Antibody variants against Haemophilus influenzae dihydroneopterin aldolase

The target was dihydroneopterin aldolase, an enzyme of folate biosynthesis, from Haemophilus influenzae. The site was a mostly helical surface with adjoining loops, mixing acidic, polar and hydrophobic side chains, and the binder was an antibody Fv. All structures and binding effects described here were predicted, and none were measured.

Target sequence: MDRVFIEELTVFAQIGVYDWEQQIKQKLVFDLEMAWDCKQAAETDDVVYCLNYAEVSQAIIDYVESKPFLLIERVAYEVADLLESRYQLQGLKIKLSKPKAVAQARNVGVLIVRGCLK

Starting Fv: VH: QVQLVQSGAEVKKPGASVKVSCKASGYTFIYHAINWMRQAPGQGLEWMGWINPANGLATYADKFQGRVTFTLDTSISTAYMELSRLRSDDTAVYYCARDGPGPTFSGYFDIWGQGTLVTVSS VL: DVVMTQSPLSLPVTLGQPASISCRSSQSLPEIFGKIFLHWYLQKPGQSPQLLIYELSNRFSGVPDRFSGSGSGTDFTLKISRVEAEDVGVYYCMQSLRRPLTFGQGTKLEIK

Backbone model:
Amino acid sequence: MDRVFIEELTVFAQIGVYDWEQQIKQKLVFDLEMAWDCKQAAETDDVVYCLNYAEVSQAIIDYVESKPFLLIERVAYEVADLLESRYQLQGLKIKLSKPKAVAQARNVGVLIVRGCLK
Amino acid sequence: QVQLVQSGAEVKKPGASVKVSCKASGYTFIYHAINWMRQAPGQGLEWMGWINPANGLATYADKFQGRVTFTLDTSISTAYMELSRLRSDDTAVYYCARDGPGPTFSGYFDIWGQGTLVTVSS
Amino acid sequence: DVVMTQSPLSLPVTLGQPASISCRSSQSLPEIFGKIFLHWYLQKPGQSPQLLIYELSNRFSGVPDRFSGSGSGTDFTLKISRVEAEDVGVYYCMQSLRRPLTFGQGTKLEIK
């Protein structure tokens, strides 16, 4: 299955279980893969057949920055639900990272998988 | 003049299926999604799902998953909704509606069909 | 599911007077790419629903300017500045941010 992807989509979110975390914005990084049949778009050169990745990107940014969260698991699940509500995705993979959250780790995060990309 | 014209009223027995048609005119069919709603007598509106005419993919509300099928015939600009294993509480007016401008989904319904009454009775 | 709760459910109004209909969502409907996915429809007696207001505050083509929509978060309002006889019917709010798309119960506006 063809995929449209978005790499290193950066948002600044109120995220974390500690009181001090809720007073600042912290960097979260999204990497997305979305199962999407690109054939008709390629054959017709018509945007009606495309997944609007610019719109997807802006929706993620706006949603995550719209409210505080405690857990990155909740962020990832709610973003997945949002995208599945608005787009006809046959499969979705979201990697959500909180860089530098653990000093001894290069990166920490969650990877969730929906639909045919399971 | 943009319009959606639905097929006529139907009377069905429990356990049967019904297929409602929705013929679009006055616009480019593949540029607007078709949503399906129903309204039981004296009740409010219930969204059943939508179909994208550009790719033929449908999204169903969980409540109807497994009983409803949306299909298209793009050569005649027509959408279809088929509901199977009918029950008496499926008695309702069924509407198709055009999604607002956009290549996939705007989320508001700017043109509605006239409605199709489906009565399910023994 | 996002539950949409309208009040009042019955709204008798004197002709020429203002009317106000409240719609409350069980979850926040934040602004996403500059839009709030909260919409209003009118179903006149014996007719299909018709779009009044889309994306919170935009009047659909042909809708008189006496209709206005506003709100944020979970609280939304449709206002009619001066009710006319043609405004009789049932008003529905709808959210389209999250699947399934959900309507309020409806507000029946009548001239008393």

Numbering is sequential along each chain. Binder residues are marked heavy-chain or light-chain, and unmarked residues belong to the target. At the start, light-chain CDR-L1 lay along the helical stretch from E55 to S66, and CDR-L3 met Y63, L82, E84 and S85. The heavy chain reached D46, V48, Y49, Q88 and Q90. Each mutant was made from and compared with the reference, meaning the best design up to that point.

Light-chain F33L, in CDR-L1, made for a better predicted binder against the target. Like phenylalanine, leucine rested against E55, Q58 and A59 and formed a backbone hydrogen bond to D62. Heavy-chain I30 gained contact with Y49, while CDR-L3 lost some packing on L82 and S85. These contacts did not clearly explain the gain. The mutant became the reference.

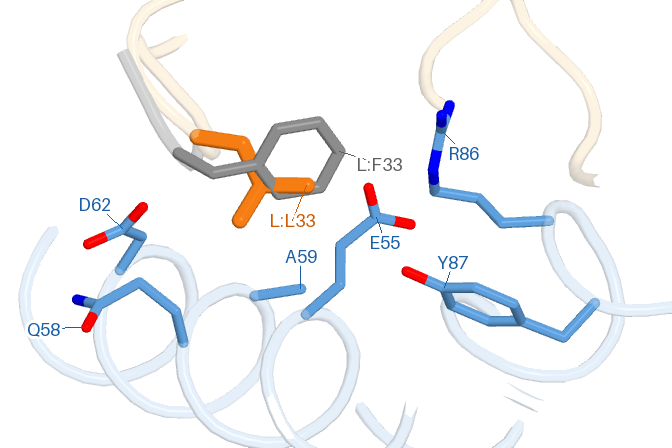
Light-chain F33L beside E55, Q58, A59 and D62, with the old side chain gray, the new one orange and target residues blue. In every panel, a dashed line is a polar contact in that particular model; the discussion ignores those that don't recur across predictions.

Carrying heavy-chain F105R + light-chain I32V + light-chain R99L, the binder was predicted to be about as strong as the reference. In CDR-H3, arginine exchanged phenylalanine's contacts with R86 for a hydrogen bond to the S85 backbone. Valine preserved the CDR-L1 contacts with A59, D62 and Y63. In CDR-L3, leucine lay against S85 but gave up a hydrogen bond to it and a salt bridge with E84. Gains and losses may have cancelled, and the replacements were not kept.

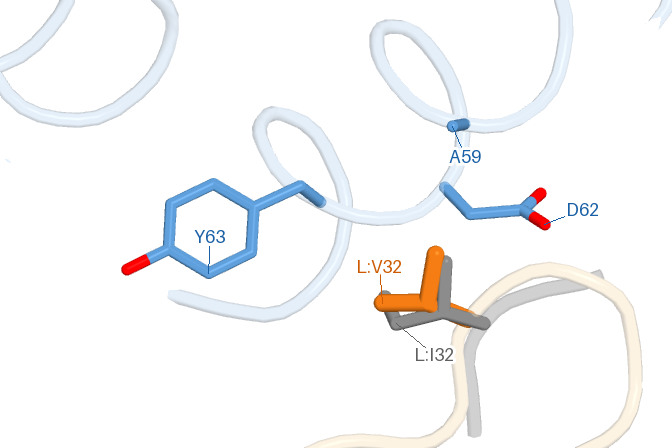
Light-chain I32V beside A59, D62 and Y63.

For heavy-chain T59K + light-chain I32V + light-chain R99S, the computed strength of binding shrank. Lysine in CDR-H2 formed a salt bridge with E84 in place of threonine's hydrogen bond to Q88. Valine again held its contacts, but the short serine lost arginine's hold on E84 and only grazed D81 and S85. The whole binder shifted, rearranging the heavy chain around Q88, so no single replacement could be blamed.

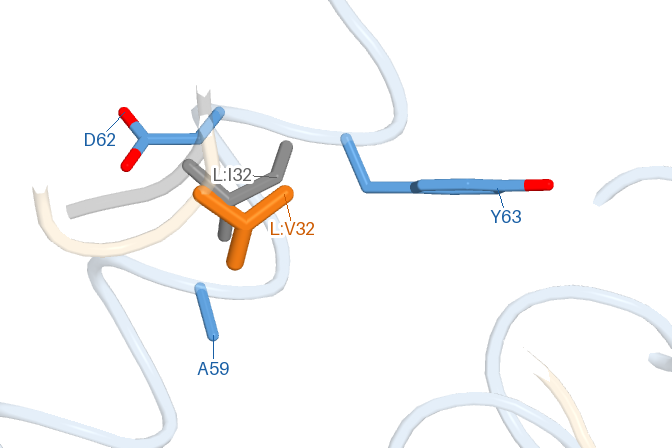
Light-chain I32V in this combination, with A59, D62 and Y63.

With light-chain L33Y, predicted affinity showed no real departure from the reference. Tyrosine made the same contacts with E55, Q58, A59 and D62, while the heavy chain traded partners at Q88. The position evidently had room for a ring, so size alone was unlikely to explain leucine's advantage over phenylalanine. Leucine stayed.

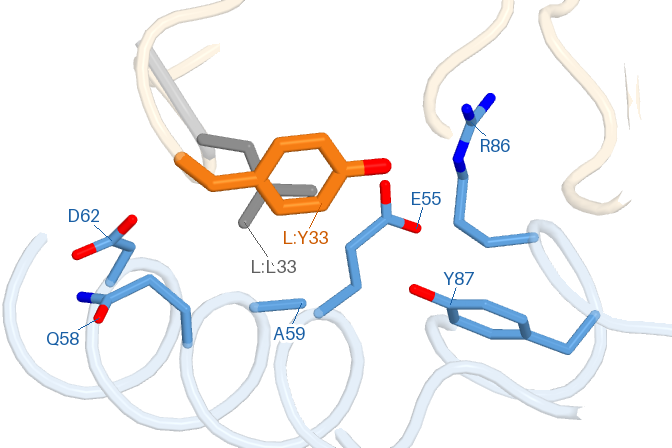
Light-chain L33Y beside E55, Q58, A59 and D62.

Light-chain R99Q made for an essentially unchanged binder in the predictions. Glutamine lost the salt bridge with E84, but it lay against S85 and hydrogen-bonded to its backbone. This suggested that a long, polar side chain could serve here without a positive charge. The reference kept arginine.

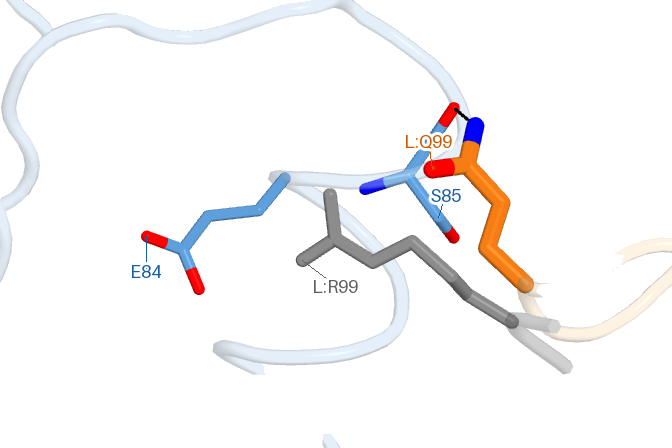
Light-chain R99Q beside E84 and S85.

Carrying heavy-chain N55L + light-chain I32T + light-chain R98H, the binder was expected to be slightly weaker than the reference. Leucine in CDR-H2 settled against W36, which asparagine had scarcely reached. The smaller, more polar threonine kept A59 but lost D62 and Y63, and histidine in CDR-L3 leaned on Y63 where arginine had hydrogen-bonded. The light-chain losses may have outweighed the new hydrophobic contact, and the set was dropped.

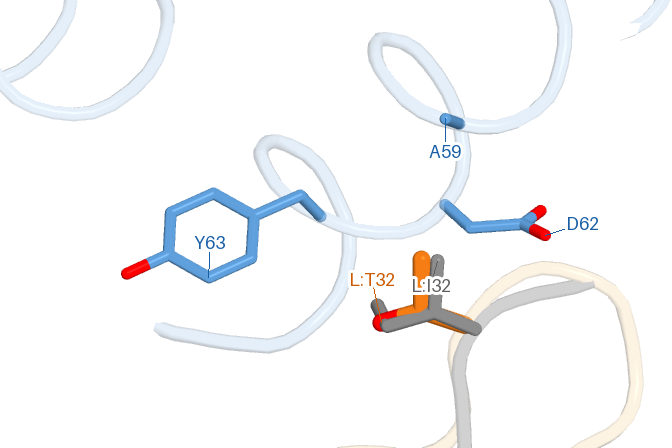
Light-chain I32T beside A59, D62 and Y63.

For heavy-chain P103V, the modelled strength of binding persisted. Proline and valine are both small and nonpolar, and each touched V48 from CDR-H3. Contacts elsewhere came and went with little net effect. Proline's rigid ring seemed unnecessary, but valine offered no advantage and was not kept.

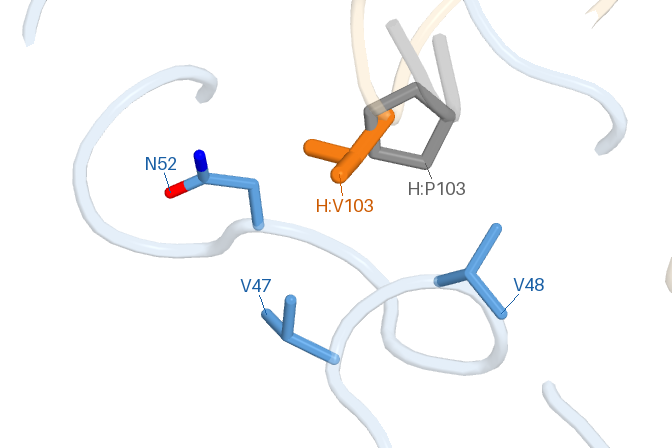
Heavy-chain P103V beside target V47, V48 and N52.

With light-chain R99L alone, predicted affinity declined from the reference. Leucine touched S85 but lost the hydrogen bond to it and all contact with E84. Since glutamine had done without the salt bridge, the missing polar link to S85 was a likelier cause. The earlier combination containing this leucine had come out level, so its other replacements had probably compensated.

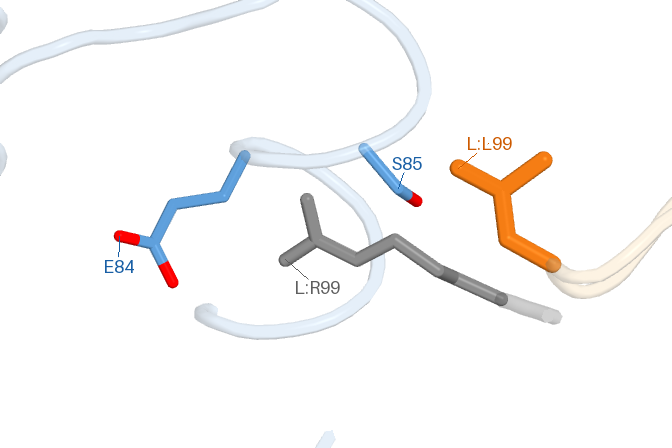
Light-chain R99L beside E84 and S85.

Light-chain L97Y, in CDR-L3, made for a binder of about the same predicted strength. Leucine had only brushed L82 and S85, whereas the larger tyrosine lay against Y63 and L82. The heavy chain meanwhile lost contacts with V48, Y49 and R86, which may have offset the added packing. The reference stood.

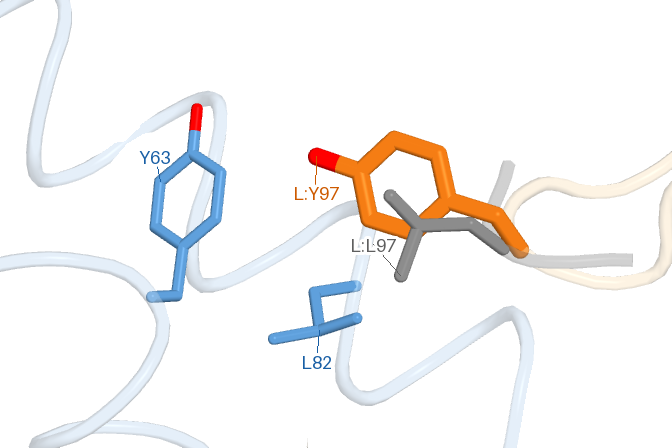
Light-chain L97Y beside Y63 and L82.

Carrying heavy-chain F105R + light-chain E31R + light-chain R98F, the binder was predicted to be stronger than the reference. The heavy-chain arginine gave up contact with R86 and hydrogen-bonded to the backbone and side chain of S85. Light-chain position 31 hardly reached D62 with either charge. The new phenylalanine replaced a hydrogen bond to Y63 with packing across Y63, D81 and L82, a partly hydrophobic patch that plausibly suited a ring. Next to it, light-chain L97 engaged L82 and S85. The gain could not be assigned to one replacement, and all three entered the new reference.

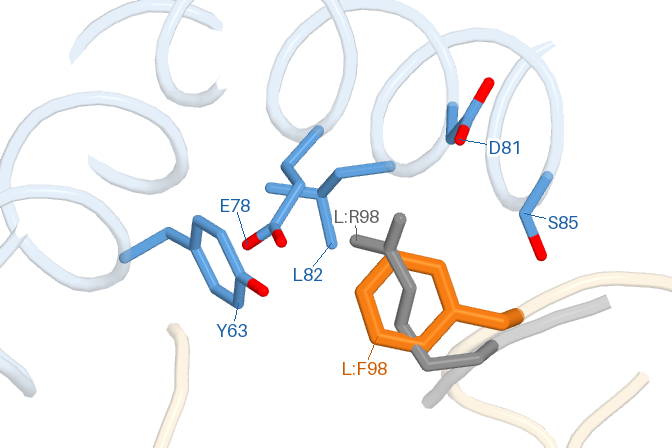
Light-chain R98F beside Y63, E78, D81, L82 and S85.

For heavy-chain L57G + light-chain G34W + light-chain L97Q, the computed strength of binding shrank sharply. Glycine in CDR-H2 kept the backbone hydrogen bond to Q88 but had no side chain to lay against Q88 and Q90. Tryptophan in CDR-L1, despite its bulk, only skimmed D62, as glycine had. Glutamine lost leucine's packing on L82 and backbone hydrogen bond to S85. Removing nonpolar contacts from both chains probably contributed, though the effects were not separated.

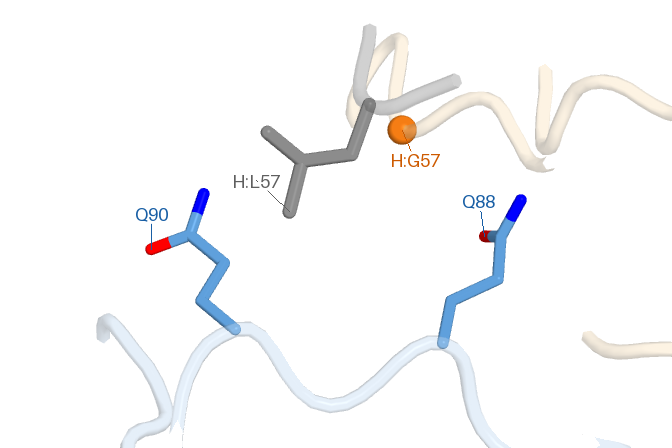
Heavy-chain L57G beside Q88 and Q90.

With light-chain F37Q, predicted affinity stayed close to the reference. The CDR-L1 ring had rested on R86, which glutamine scarcely touched. Light-chain R99 gained a salt bridge with E84, while the heavy chain lost packing on V48, Y49 and Q90. The contacts did not readily explain why these losses cost so little. Phenylalanine stayed.

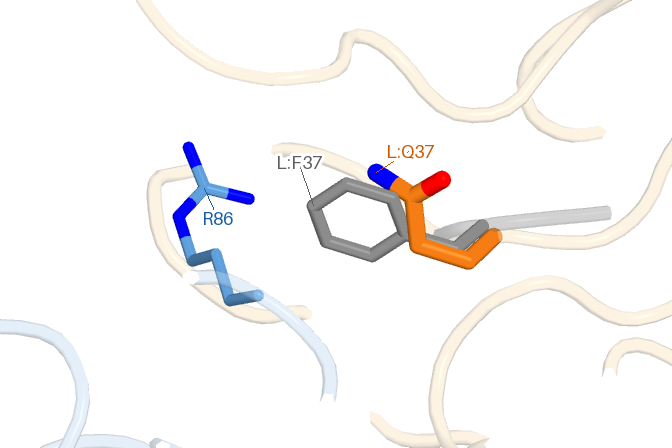
Light-chain F37Q beside R86.

Heavy-chain S106D, in CDR-H3, made for a largely unchanged predicted binder. Serine had no lasting contact with the target, whereas aspartate formed a salt bridge with R86, and its loop neighbours added hydrogen bonds there. The cost of stripping water from the charges, or lost packing by heavy-chain L57 and light-chain L33, may have absorbed the benefit. It was not kept.

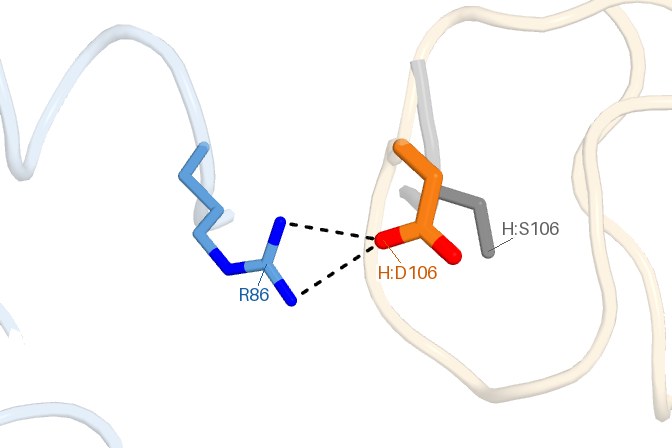
Heavy-chain S106D beside R86.

Carrying light-chain L97T, the binder was expected to be weaker than the reference. Threonine preserved the backbone hydrogen bond to S85 but no longer reached L82. Together with the tolerated tyrosine and the glutamine in a much weaker combination, this suggested that the position needed a sizeable nonpolar surface.

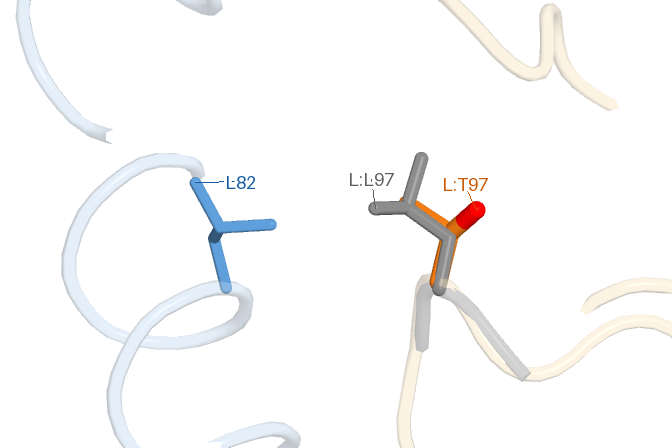
Light-chain L97T beside L82.

For heavy-chain L57G + light-chain L33R + light-chain F98K, the modelled strength of binding fell steeply. The binder could not be placed reliably, so its new contacts were unknown. The replacements removed the leucine at Q88 and Q90, the leucine along E55, Q58 and A59, and the ring on Y63, D81 and L82. Losing these nonpolar side chains together plausibly undid the interface.

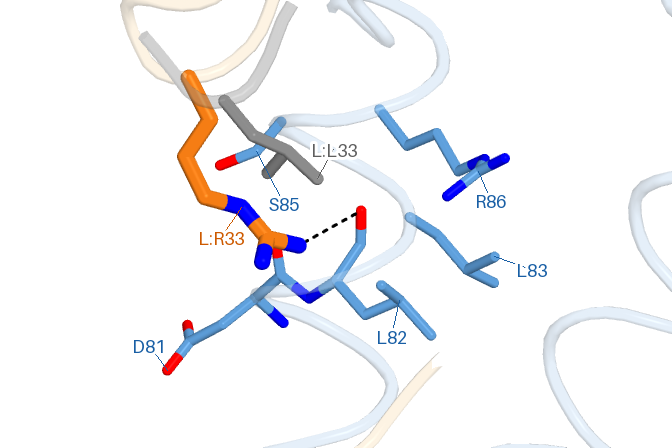
Light-chain L33R near D81, L82, L83, S85 and R86, with the old binder laid onto the new pose.

With heavy-chain N55I, predicted affinity improved over the reference. Asparagine had only grazed W36 and Q88, whereas isoleucine sat against W36. Elsewhere, hydrogen bonds formed to E55 and the E84 backbone, and some to S85 were lost. A hydrophobic side chain probably suited the tryptophan ring. Leucine had made the same contact in a slightly weaker mutant, but alongside light-chain replacements that may have masked a benefit. Isoleucine was kept.

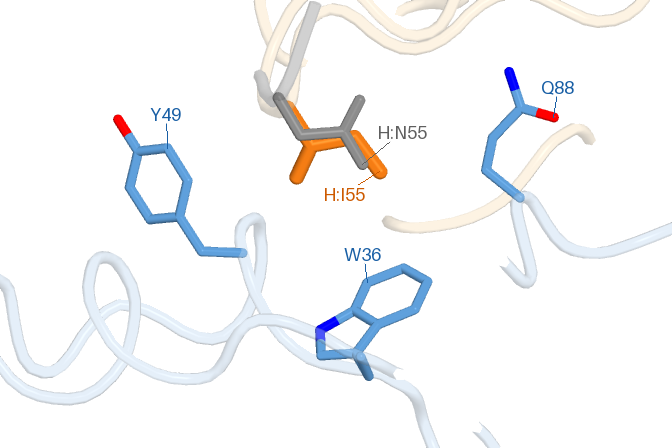
Heavy-chain N55I beside W36, Y49 and Q88.

The best design overall carried heavy-chain N55I + F105R and light-chain E31R + F33L + R98F. It was predicted to bind far better than the start, with a confidently modelled interface.

Final Fv: VH: QVQLVQSGAEVKKPGASVKVSCKASGYTFIYHAINWMRQAPGQGLEWMGWINPAIGLATYADKFQGRVTFTLDTSISTAYMELSRLRSDDTAVYYCARDGPGPTRSGYFDIWGQGTLVTVSS VL: DVVMTQSPLSLPVTLGQPASISCRSSQSLPRILGKIFLHWYLQKPGQSPQLLIYELSNRFSGVPDRFSGSGSGTDFTLKISRVEAEDVGVYYCMQSLFRPLTFGQGTKLEIK

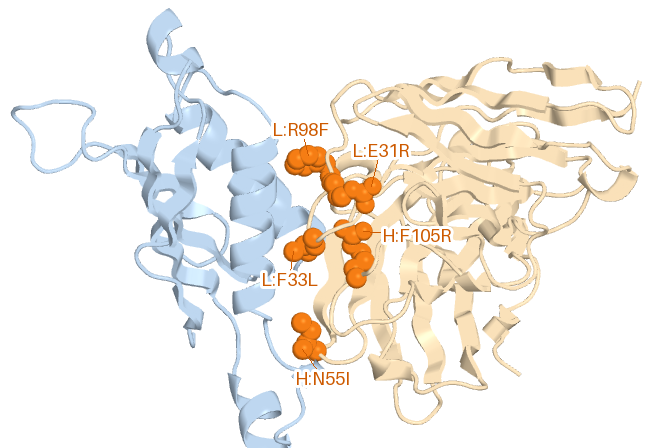
The final complex, with the target pale blue, the binder pale orange and side chains that differ from the start as orange spheres.

Against this target, the predictions favored nonpolar side chains at the main packing positions. Light-chain P30, I32 and L33 covered the stretch from E55 to S66, and light-chain L97 and F98 covered the patch around Y63 and L82. Tyrosine was tolerated at light-chain positions 33 and 97. Heavy-chain I55 met W36, heavy-chain W50 and L57 held the region of Q88 and Q90, and heavy-chain Y31 and A54 touched V48 and Y49. Near S85, the predictions favored long side chains capable of hydrogen bonding: arginine or glutamine at light-chain 99, and possibly arginine at heavy-chain 105, which, like light-chain F98, was only introduced in combination.

The single replacements to avoid were threonine at light-chain 97 and leucine at light-chain 99, and phenylalanine was less favored than leucine at light-chain 33. The largest predicted losses came from combining glycine at heavy-chain 57 with polar or charged residues at the light-chain packing positions. An extra salt bridge to R86 brought no predicted gain.